Editing an antibody Fv against an anti-sigma factor antagonist

Target, an anti-sigma factor antagonist from Pseudomonadota: MAFSTIVEMNGREAWITLDGELDAGVAGEFRQAIEQVAQHKPEKLVLFASKLQFMASAGLRVLVFAKQHMGREVSIHVVGASGPVLNTLLMSGFDQSVYLQESYP

Starting Fv, with heavy (HC) and light (LC) chains each numbered sequentially: VH: EVQLQQSGPELVKPGASVKISCKASGYDFSEYVINWVKQSPEKSLEWIGEMLVGYNFATYNQNFKAKATLTVDQSSSTAYMQLKSLTSEDSAVYYCARSEFPYGGSDITGMDVWGTGTTVTVSS VL: DIQMTQSPASLSASVGATVTITCRTSENVKNALAWYQQRQGKSPQLLVYAASNLADGVPSRFSGSGSGTQYSLKINSLQSEDVARYYCQHLGIIPYTFGGGTQLEIK

Predicted starting complex, target first:
């Protein structure tokens, strides 16, 4: 399954849509999207994960990077995560560092 | 030379706690991950959890969330694992092990350097 | 959790033989698969990472292969020093589970 990201600035919010399987080989594409939006110093990062079918530990590590890199003032929202992706976020305890929600807003 | 030196053996009573240290040398401690692994007397290996050292962020095997707490002191290049409420089932050799912190497309390298091991014996 | 089925549990072979140890995973681990050697009384040592890459200092008679849910460690020209216990481990998603191990002996 191919992996892709769509990056979008919406006012003071950064939107990243995640599609496919986020394995170690493509985690760099996700990191690059984070770095791209961080340059705009958004107030909020929204990750649309409803089409994200898999996330390896490398993807979780990019989320840890994003939280630290963008700063404590930027809230991170993970929207529509389900199945194995949701389980990875819950098992890692990273759900306490982001807002998990079914829909956005 | 990259090394992980662990604290010495522990003989403890049921219900006690123990804190195992893992002192790193020969590399940039903050750029790596420290894993903790249990080896039972039957030789099975269980991954306990990992500490993303530079981020002070630990993740755990669900089976060990109530048993283990991972901490790190970056200034002394030392990782710690505390095991609480010990029972005879916790008697094992415990290892720390380094792995790379890949994000951005790096291959997963596994646990390339292992500590010396710490034997914990829980007796009545 | 991803289950790791390692076989055989033990094997015995002559010096110079070729042996193969297999590791089956309950889910595709996308080549995030490592092999370790543990000699008696010693810490484990990394042999292979990412399914097929030899770790630094590992003799070329060791090789890893496989993909998806099936992986193998092959030892060509078995040496007496290869007496050890061997483990596979996946590193795809937490928890990073190990195979049950394979004890290798020399006949």

All structures and binding effects here are computed, not measured, and may be mistaken.

1. The first design makes HC Pro102Leu and LC Ile93Val in the starting Fv, the initial reference. The proline grazes target Arg61, and the isoleucine rests on target Phe54. Predicted binding is improved, and this becomes the reference. The valine keeps Phe54, while the leucine brushes target Ala58 and Arg61. Removing proline may relax the loop, but neither edit is tested alone.

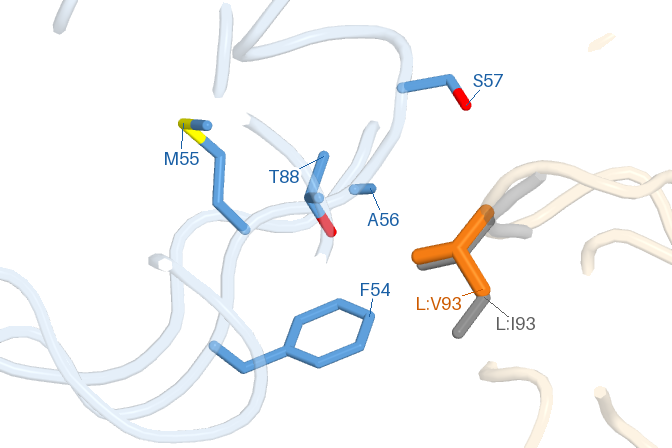
LC Ile93Val near target Phe54 and Ala56, with the old side chain gray, the new one orange and the target blue. The close-ups each come from a single predicted structure, whose polar contacts are dashed; the text counts only contacts that most of the models share.

2. HC Thr59Glu and HC Ile108Trp replace residues lying against target Ser92 and Ala24, respectively. This design is expected to be a much weaker binder. The model cannot place it reliably, so trouble from the added charge or bulk is only a guess.

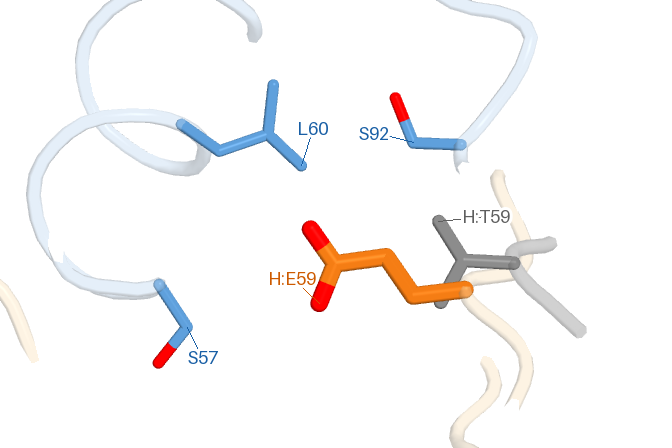
HC Thr59Glu beside target Ser57, Leu60 and Ser92.

3. HC Thr59Val changes the contact with target Ser92, and HC Glu100Ile changes a residue whose backbone hydrogen-bonds to target Arg61. Predicted binding is essentially unchanged, so the reference stays. Both contacts survive, probably because valine matches threonine's shape and a backbone bond needs no particular side chain.

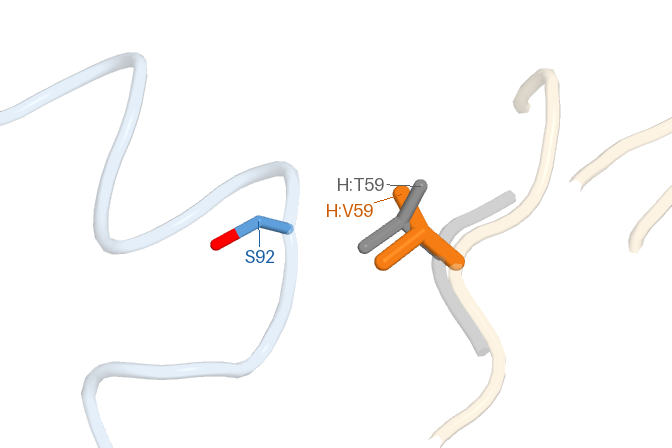
HC Thr59Val beside target Ser92.

4. HC Phe101Tyr and LC Val93Asn add polar groups where the reference leans on target Arg61 and Phe54, respectively. By the model, the result is far less likely to bind. No dependable structure emerges, though a polar amide may be a poor partner for the Phe54 ring.

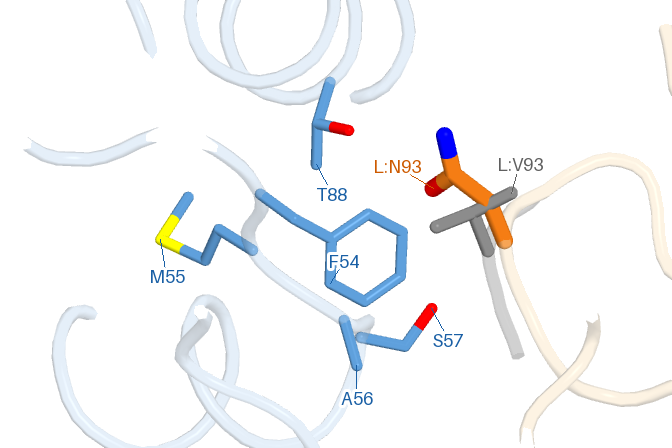
LC Val93Asn, overlaid on the reference pose, near target Phe54 and Ala56.

5. This design combines HC Phe101Pro, HC Tyr103Glu and LC Val93Thr. On the target, the phenylalanine meets Arg61, the tyrosine Arg31 and Phe65, and the valine Phe54. Predicted binding stays about level, and nothing is kept. Proline loses its contact, glutamate retains both, and threonine touches target Phe54 and Ala56. Gains elsewhere may compensate, including a salt bridge from HC Glu100 to target Arg61 that replaces a backbone bond.

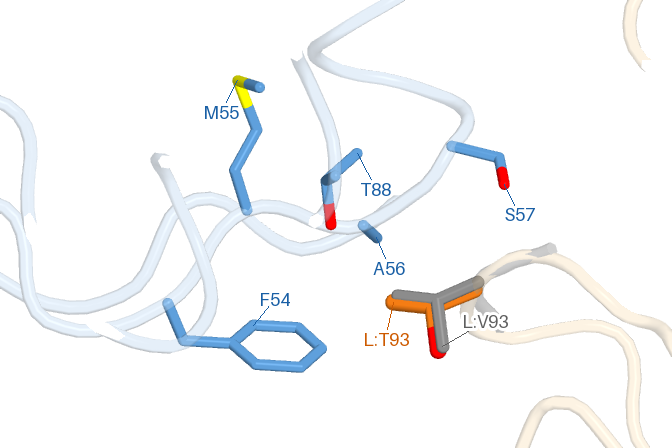
LC Val93Thr near target Phe54 and Ala56.

6. HC Tyr55Phe alters a ring lying across target Val64, Phe65 and Gln68, while HC Thr59Leu alters the neighbor of target Ser92. Predicted binding is reduced. The ring keeps its partners and adds a backbone hydrogen bond to Gln68, but the leucine loses Ser92, and LC Ile94 leaves target Met91. Leucine may fit poorly where threonine sat.

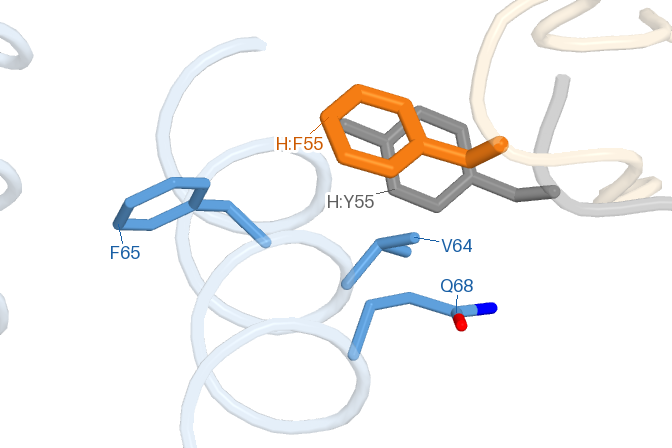
HC Tyr55Phe against target Val64, Phe65 and Gln68.

7. HC Tyr55Phe returns on that same helix, with HC Gly104Ser and LC Lys30Thr. The glycine skims target Ala27, Gly28 and Arg31; the lysine forms a salt bridge with target Glu21 and touches Asp23 and Phe54. The design is about as likely to bind, by the model, and is set aside. The ring's contacts hold, serine has no stable partner, and threonine only grazes Asp23. The salt bridge appears dispensable in this combination.

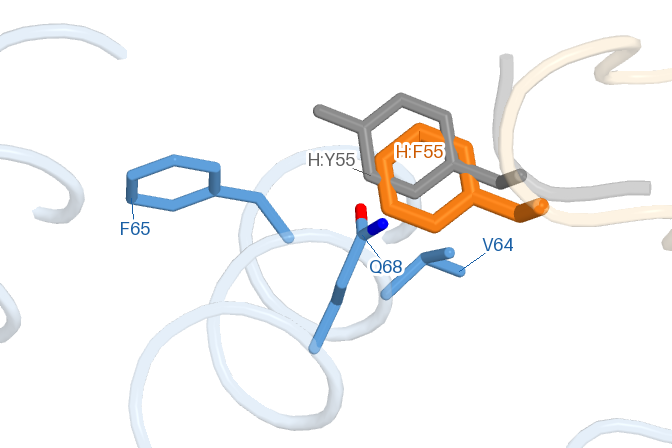
HC Tyr55Phe with target Val64, Phe65 and Gln68.

8. Next come HC Phe101Leu, LC Gly92Leu and LC Val93Ile. The old residues respectively touch target Arg61, hydrogen-bond through the backbone to target Ser57, and touch target Phe54. This design is expected to be a stronger binder and becomes the reference. LC Leu92 keeps the Ser57 bonds, and both LC residues now cover target Phe54 and Ala56, while HC Leu101 hardly reaches Arg61. Burying more nonpolar surface is a plausible reason, though the edits share the credit.

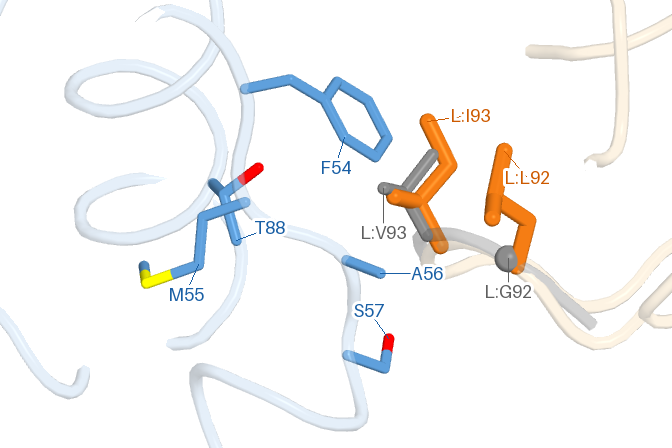
LC Val93Ile and LC Gly92Leu around target Phe54, Ala56 and Ser57.

9. HC Glu100Ser and HC Leu102Val change a backbone-bonded partner and a faint contact of target Arg61, while LC Ile93Val trims a side chain on target Phe54 and Ala56. Predicted binding is reduced. All those contacts persist, and HC Tyr103 gains target Val62, so the contacts do not explain the decline.

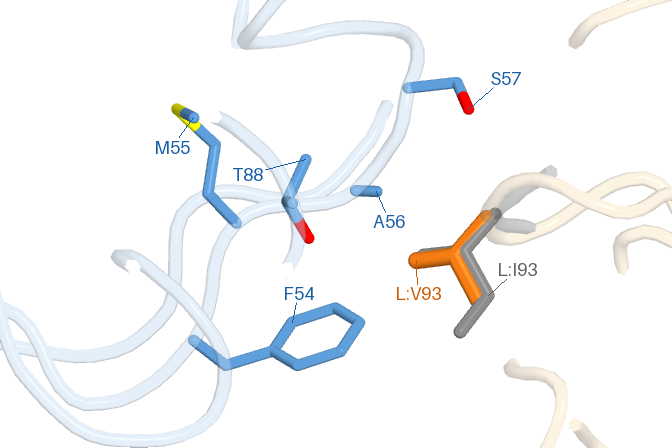
LC Ile93Val near target Phe54 and Ala56.

10. HC Tyr103Glu replaces a ring that now only brushes target Arg31. LC Lys30Arg replaces the lysine that pairs with target Glu21 and touches Asp23 and Phe54. The model finds this design more likely to bind, making it the reference. Arginine keeps Glu21 and Phe54, the new glutamate grazes target Arg61, and HC Leu52 settles against Arg61 too. A negative charge near the target's arginines may help, as may the broader charged group of LC Arg30.

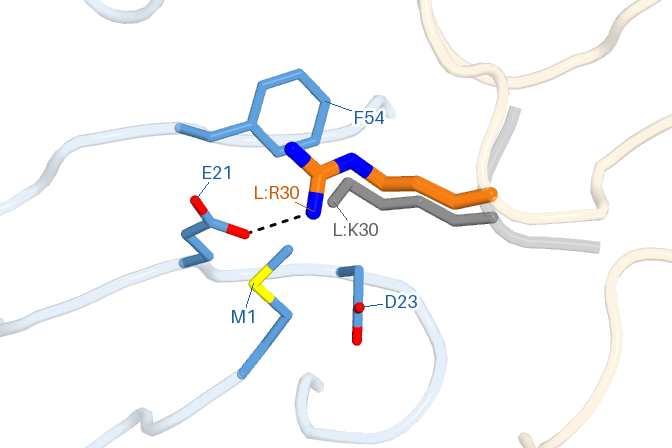
LC Lys30Arg near target Glu21, Asp23 and Phe54.

11. LC Arg30Lys and LC Leu92Tyr change two neighbors of target Phe54, which also bond to target Glu21 and Ser57, respectively. Predicted binding is sharply reduced. Lysine bridges to target Glu21 and Asp23 but leaves Phe54. Tyrosine covers target Phe54 and Ala56 but drops one Ser57 bond, and HC Thr59 loses target Ser92. The larger ring may push the binder out of position.

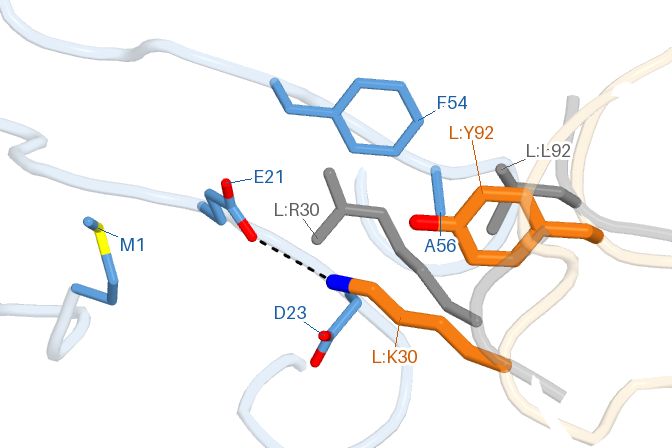
LC Leu92Tyr and LC Arg30Lys near target Glu21, Asp23, Phe54 and Ala56.

12. HC Tyr55Val removes the ring on target Val64, Phe65 and Gln68, while HC Gly104Arg and HC Ser106Phe enlarge residues skimming target Gly28 and Ala24. A weaker binder is expected. Valine misses Phe65, arginine finds no lasting partner, and HC Phe57 loses Val64 amid other shifts. The new phenylalanine reaches target Gly28 and Arg31, apparently too little compensation.

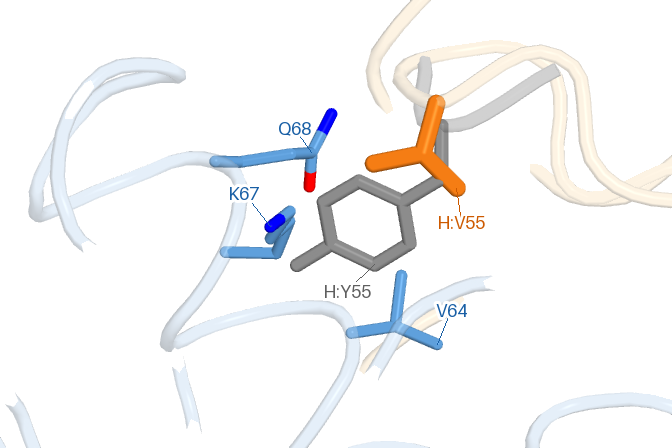
HC Tyr55Val near target Val64, Lys67 and Gln68, with the reference overlaid on the new pose.

13. HC Val33Ala shortens a faint contact of target Arg61, HC Tyr55Phe revisits the ring on target Val64, Phe65 and Gln68, and LC Arg30Ala truncates the partner of target Glu21 and Phe54. By the model, this design is less likely to bind. The ring's contacts hold, but neither alanine engages the target, so the truncations are the likelier cause.

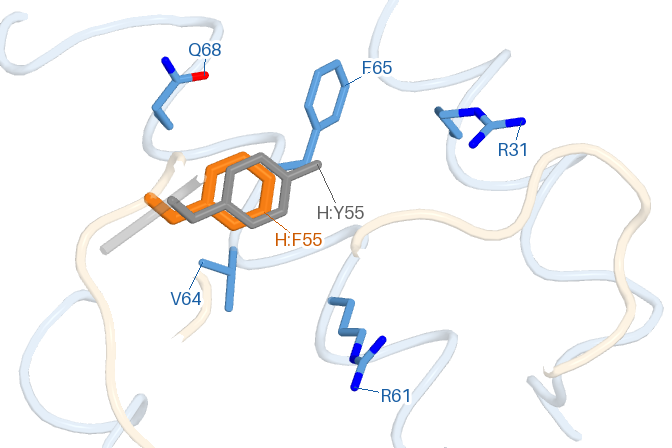
HC Tyr55Phe among target Arg61, Val64, Phe65 and Gln68.

14. The edits are HC Thr59Lys, HC Gly104Glu and LC Arg30Lys. On the target, threonine meets Ser92, glycine grazes Gly28, and arginine holds Glu21 and Phe54. Predicted binding is greatly reduced. LC Lys30 keeps both partners, and the glutamate has none. HC Lys59 touches target Leu60 and Ser92 but brings positive charge close to target Arg61, which loses HC Leu52. Repulsion is a likely contributor.

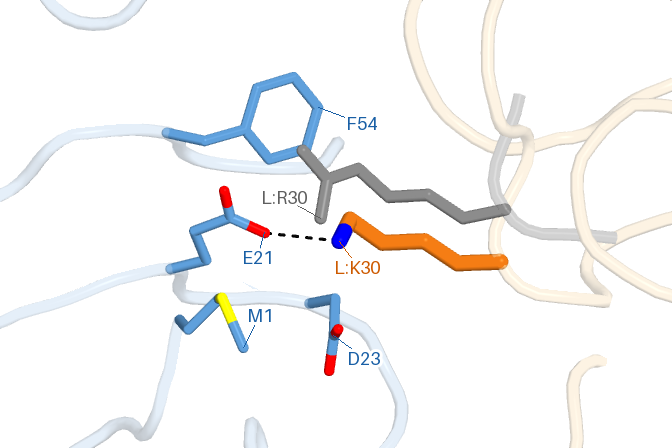
LC Arg30Lys near target Glu21, Asp23 and Phe54.

15. HC Tyr55Ile, HC Glu103Trp and LC Arg30Asn affect three target patches in turn: Val64, Phe65 and Gln68; the lightly touched Arg61; and Glu21 with Phe54. The result is expected to be a far weaker binder. Its placement is too uncertain to read contacts, though losing the HC Tyr55 ring and two charges together could be costly.

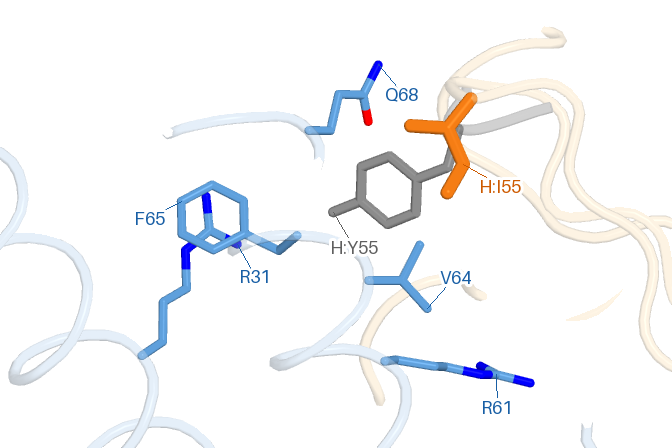
HC Tyr55Ile, overlaid on the reference pose, near target Val64, Phe65 and Gln68.

16. HC Leu101Tyr and HC Gly104Met enlarge residues that scarcely reach target Arg61 and Gly28. Predicted binding is reduced. Yet tyrosine lies against Arg61 and hydrogen-bonds to the backbone of target Arg61 and Phe65, while methionine meets target Arg31. These added contacts leave the outcome unexplained.

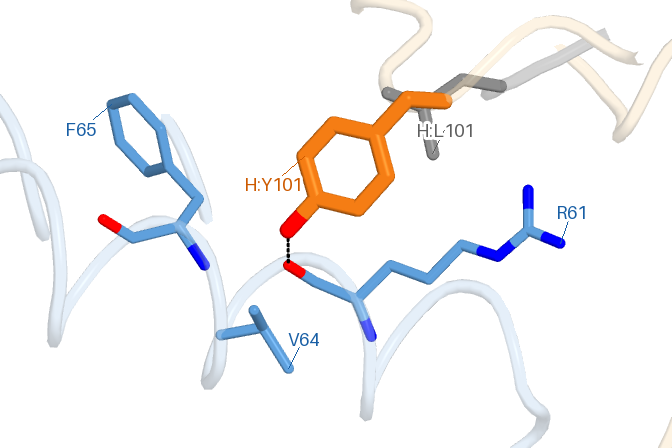
HC Leu101Tyr near target Arg61, Val64 and Phe65.

17. HC Phe57Leu replaces a ring spanning target Val64 and Phe94, and HC Leu101Ile reshapes a slight contact with target Arg61. The model rates this design much less likely to bind. Isoleucine gains a backbone bond to Arg61, but HC Leu57 keeps only Phe94. HC Leu52, LC Ile93 and LC Ile94 also lose contacts, suggesting that the ring helps seat both chains.

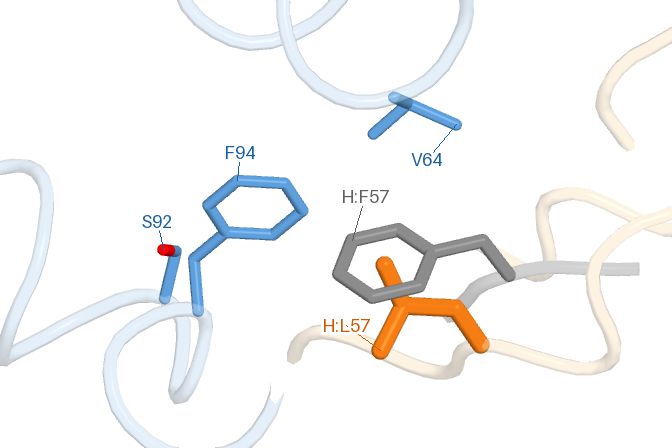
HC Phe57Leu near target Val64, Ser92 and Phe94.

Design 10 is the best overall and is expected to be a much stronger binder than the start. It carries HC Phe101Leu, Pro102Leu and Tyr103Glu, plus LC Lys30Arg and Gly92Leu, with LC Ile93 restored.

Final sequence: VH: EVQLQQSGPELVKPGASVKISCKASGYDFSEYVINWVKQSPEKSLEWIGEMLVGYNFATYNQNFKAKATLTVDQSSSTAYMQLKSLTSEDSAVYYCARSELLEGGSDITGMDVWGTGTTVTVSS VL: DIQMTQSPASLSASVGATVTITCRTSENVRNALAWYQQRQGKSPQLLVYAASNLADGVPSRFSGSGSGTQYSLKINSLQSEDVARYYCQHLLIIPYTFGGGTQLEIK

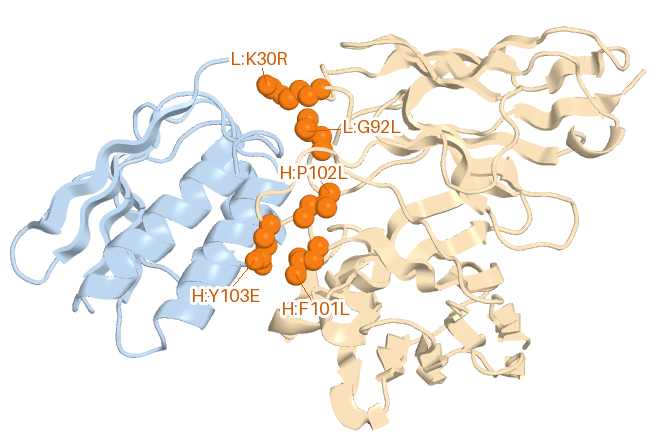
The final complex, with the target pale blue, the binder pale orange and side chains differing from the start as orange spheres.

Against this target, the predictions favor aliphatic LC Leu92 and Ile93 over target Phe54 and Ala56, with LC Arg30 pairing with target Glu21. They favor keeping the hydrogen bonds to target Ser57, made by LC Tyr96 and the LC Leu92 backbone, and aromatic rings at HC 55 and 57 against target Val64, Phe65 and Phe94. In the best design, target Arg61 meets HC Glu50, Leu52 and the Glu100 backbone, with acidic HC Glu103 nearby, while compact HC Thr59 and nonpolar LC Ile94 cover target Ser92.

Because the edits come in groups, the cautions are tentative. The predictions disfavor long or charged residues at HC 59, losing either the HC 55 or HC 57 ring, tyrosine at HC 101 or LC 92, and asparagine at LC 93. Extra contacts alone do not ensure better predicted binding.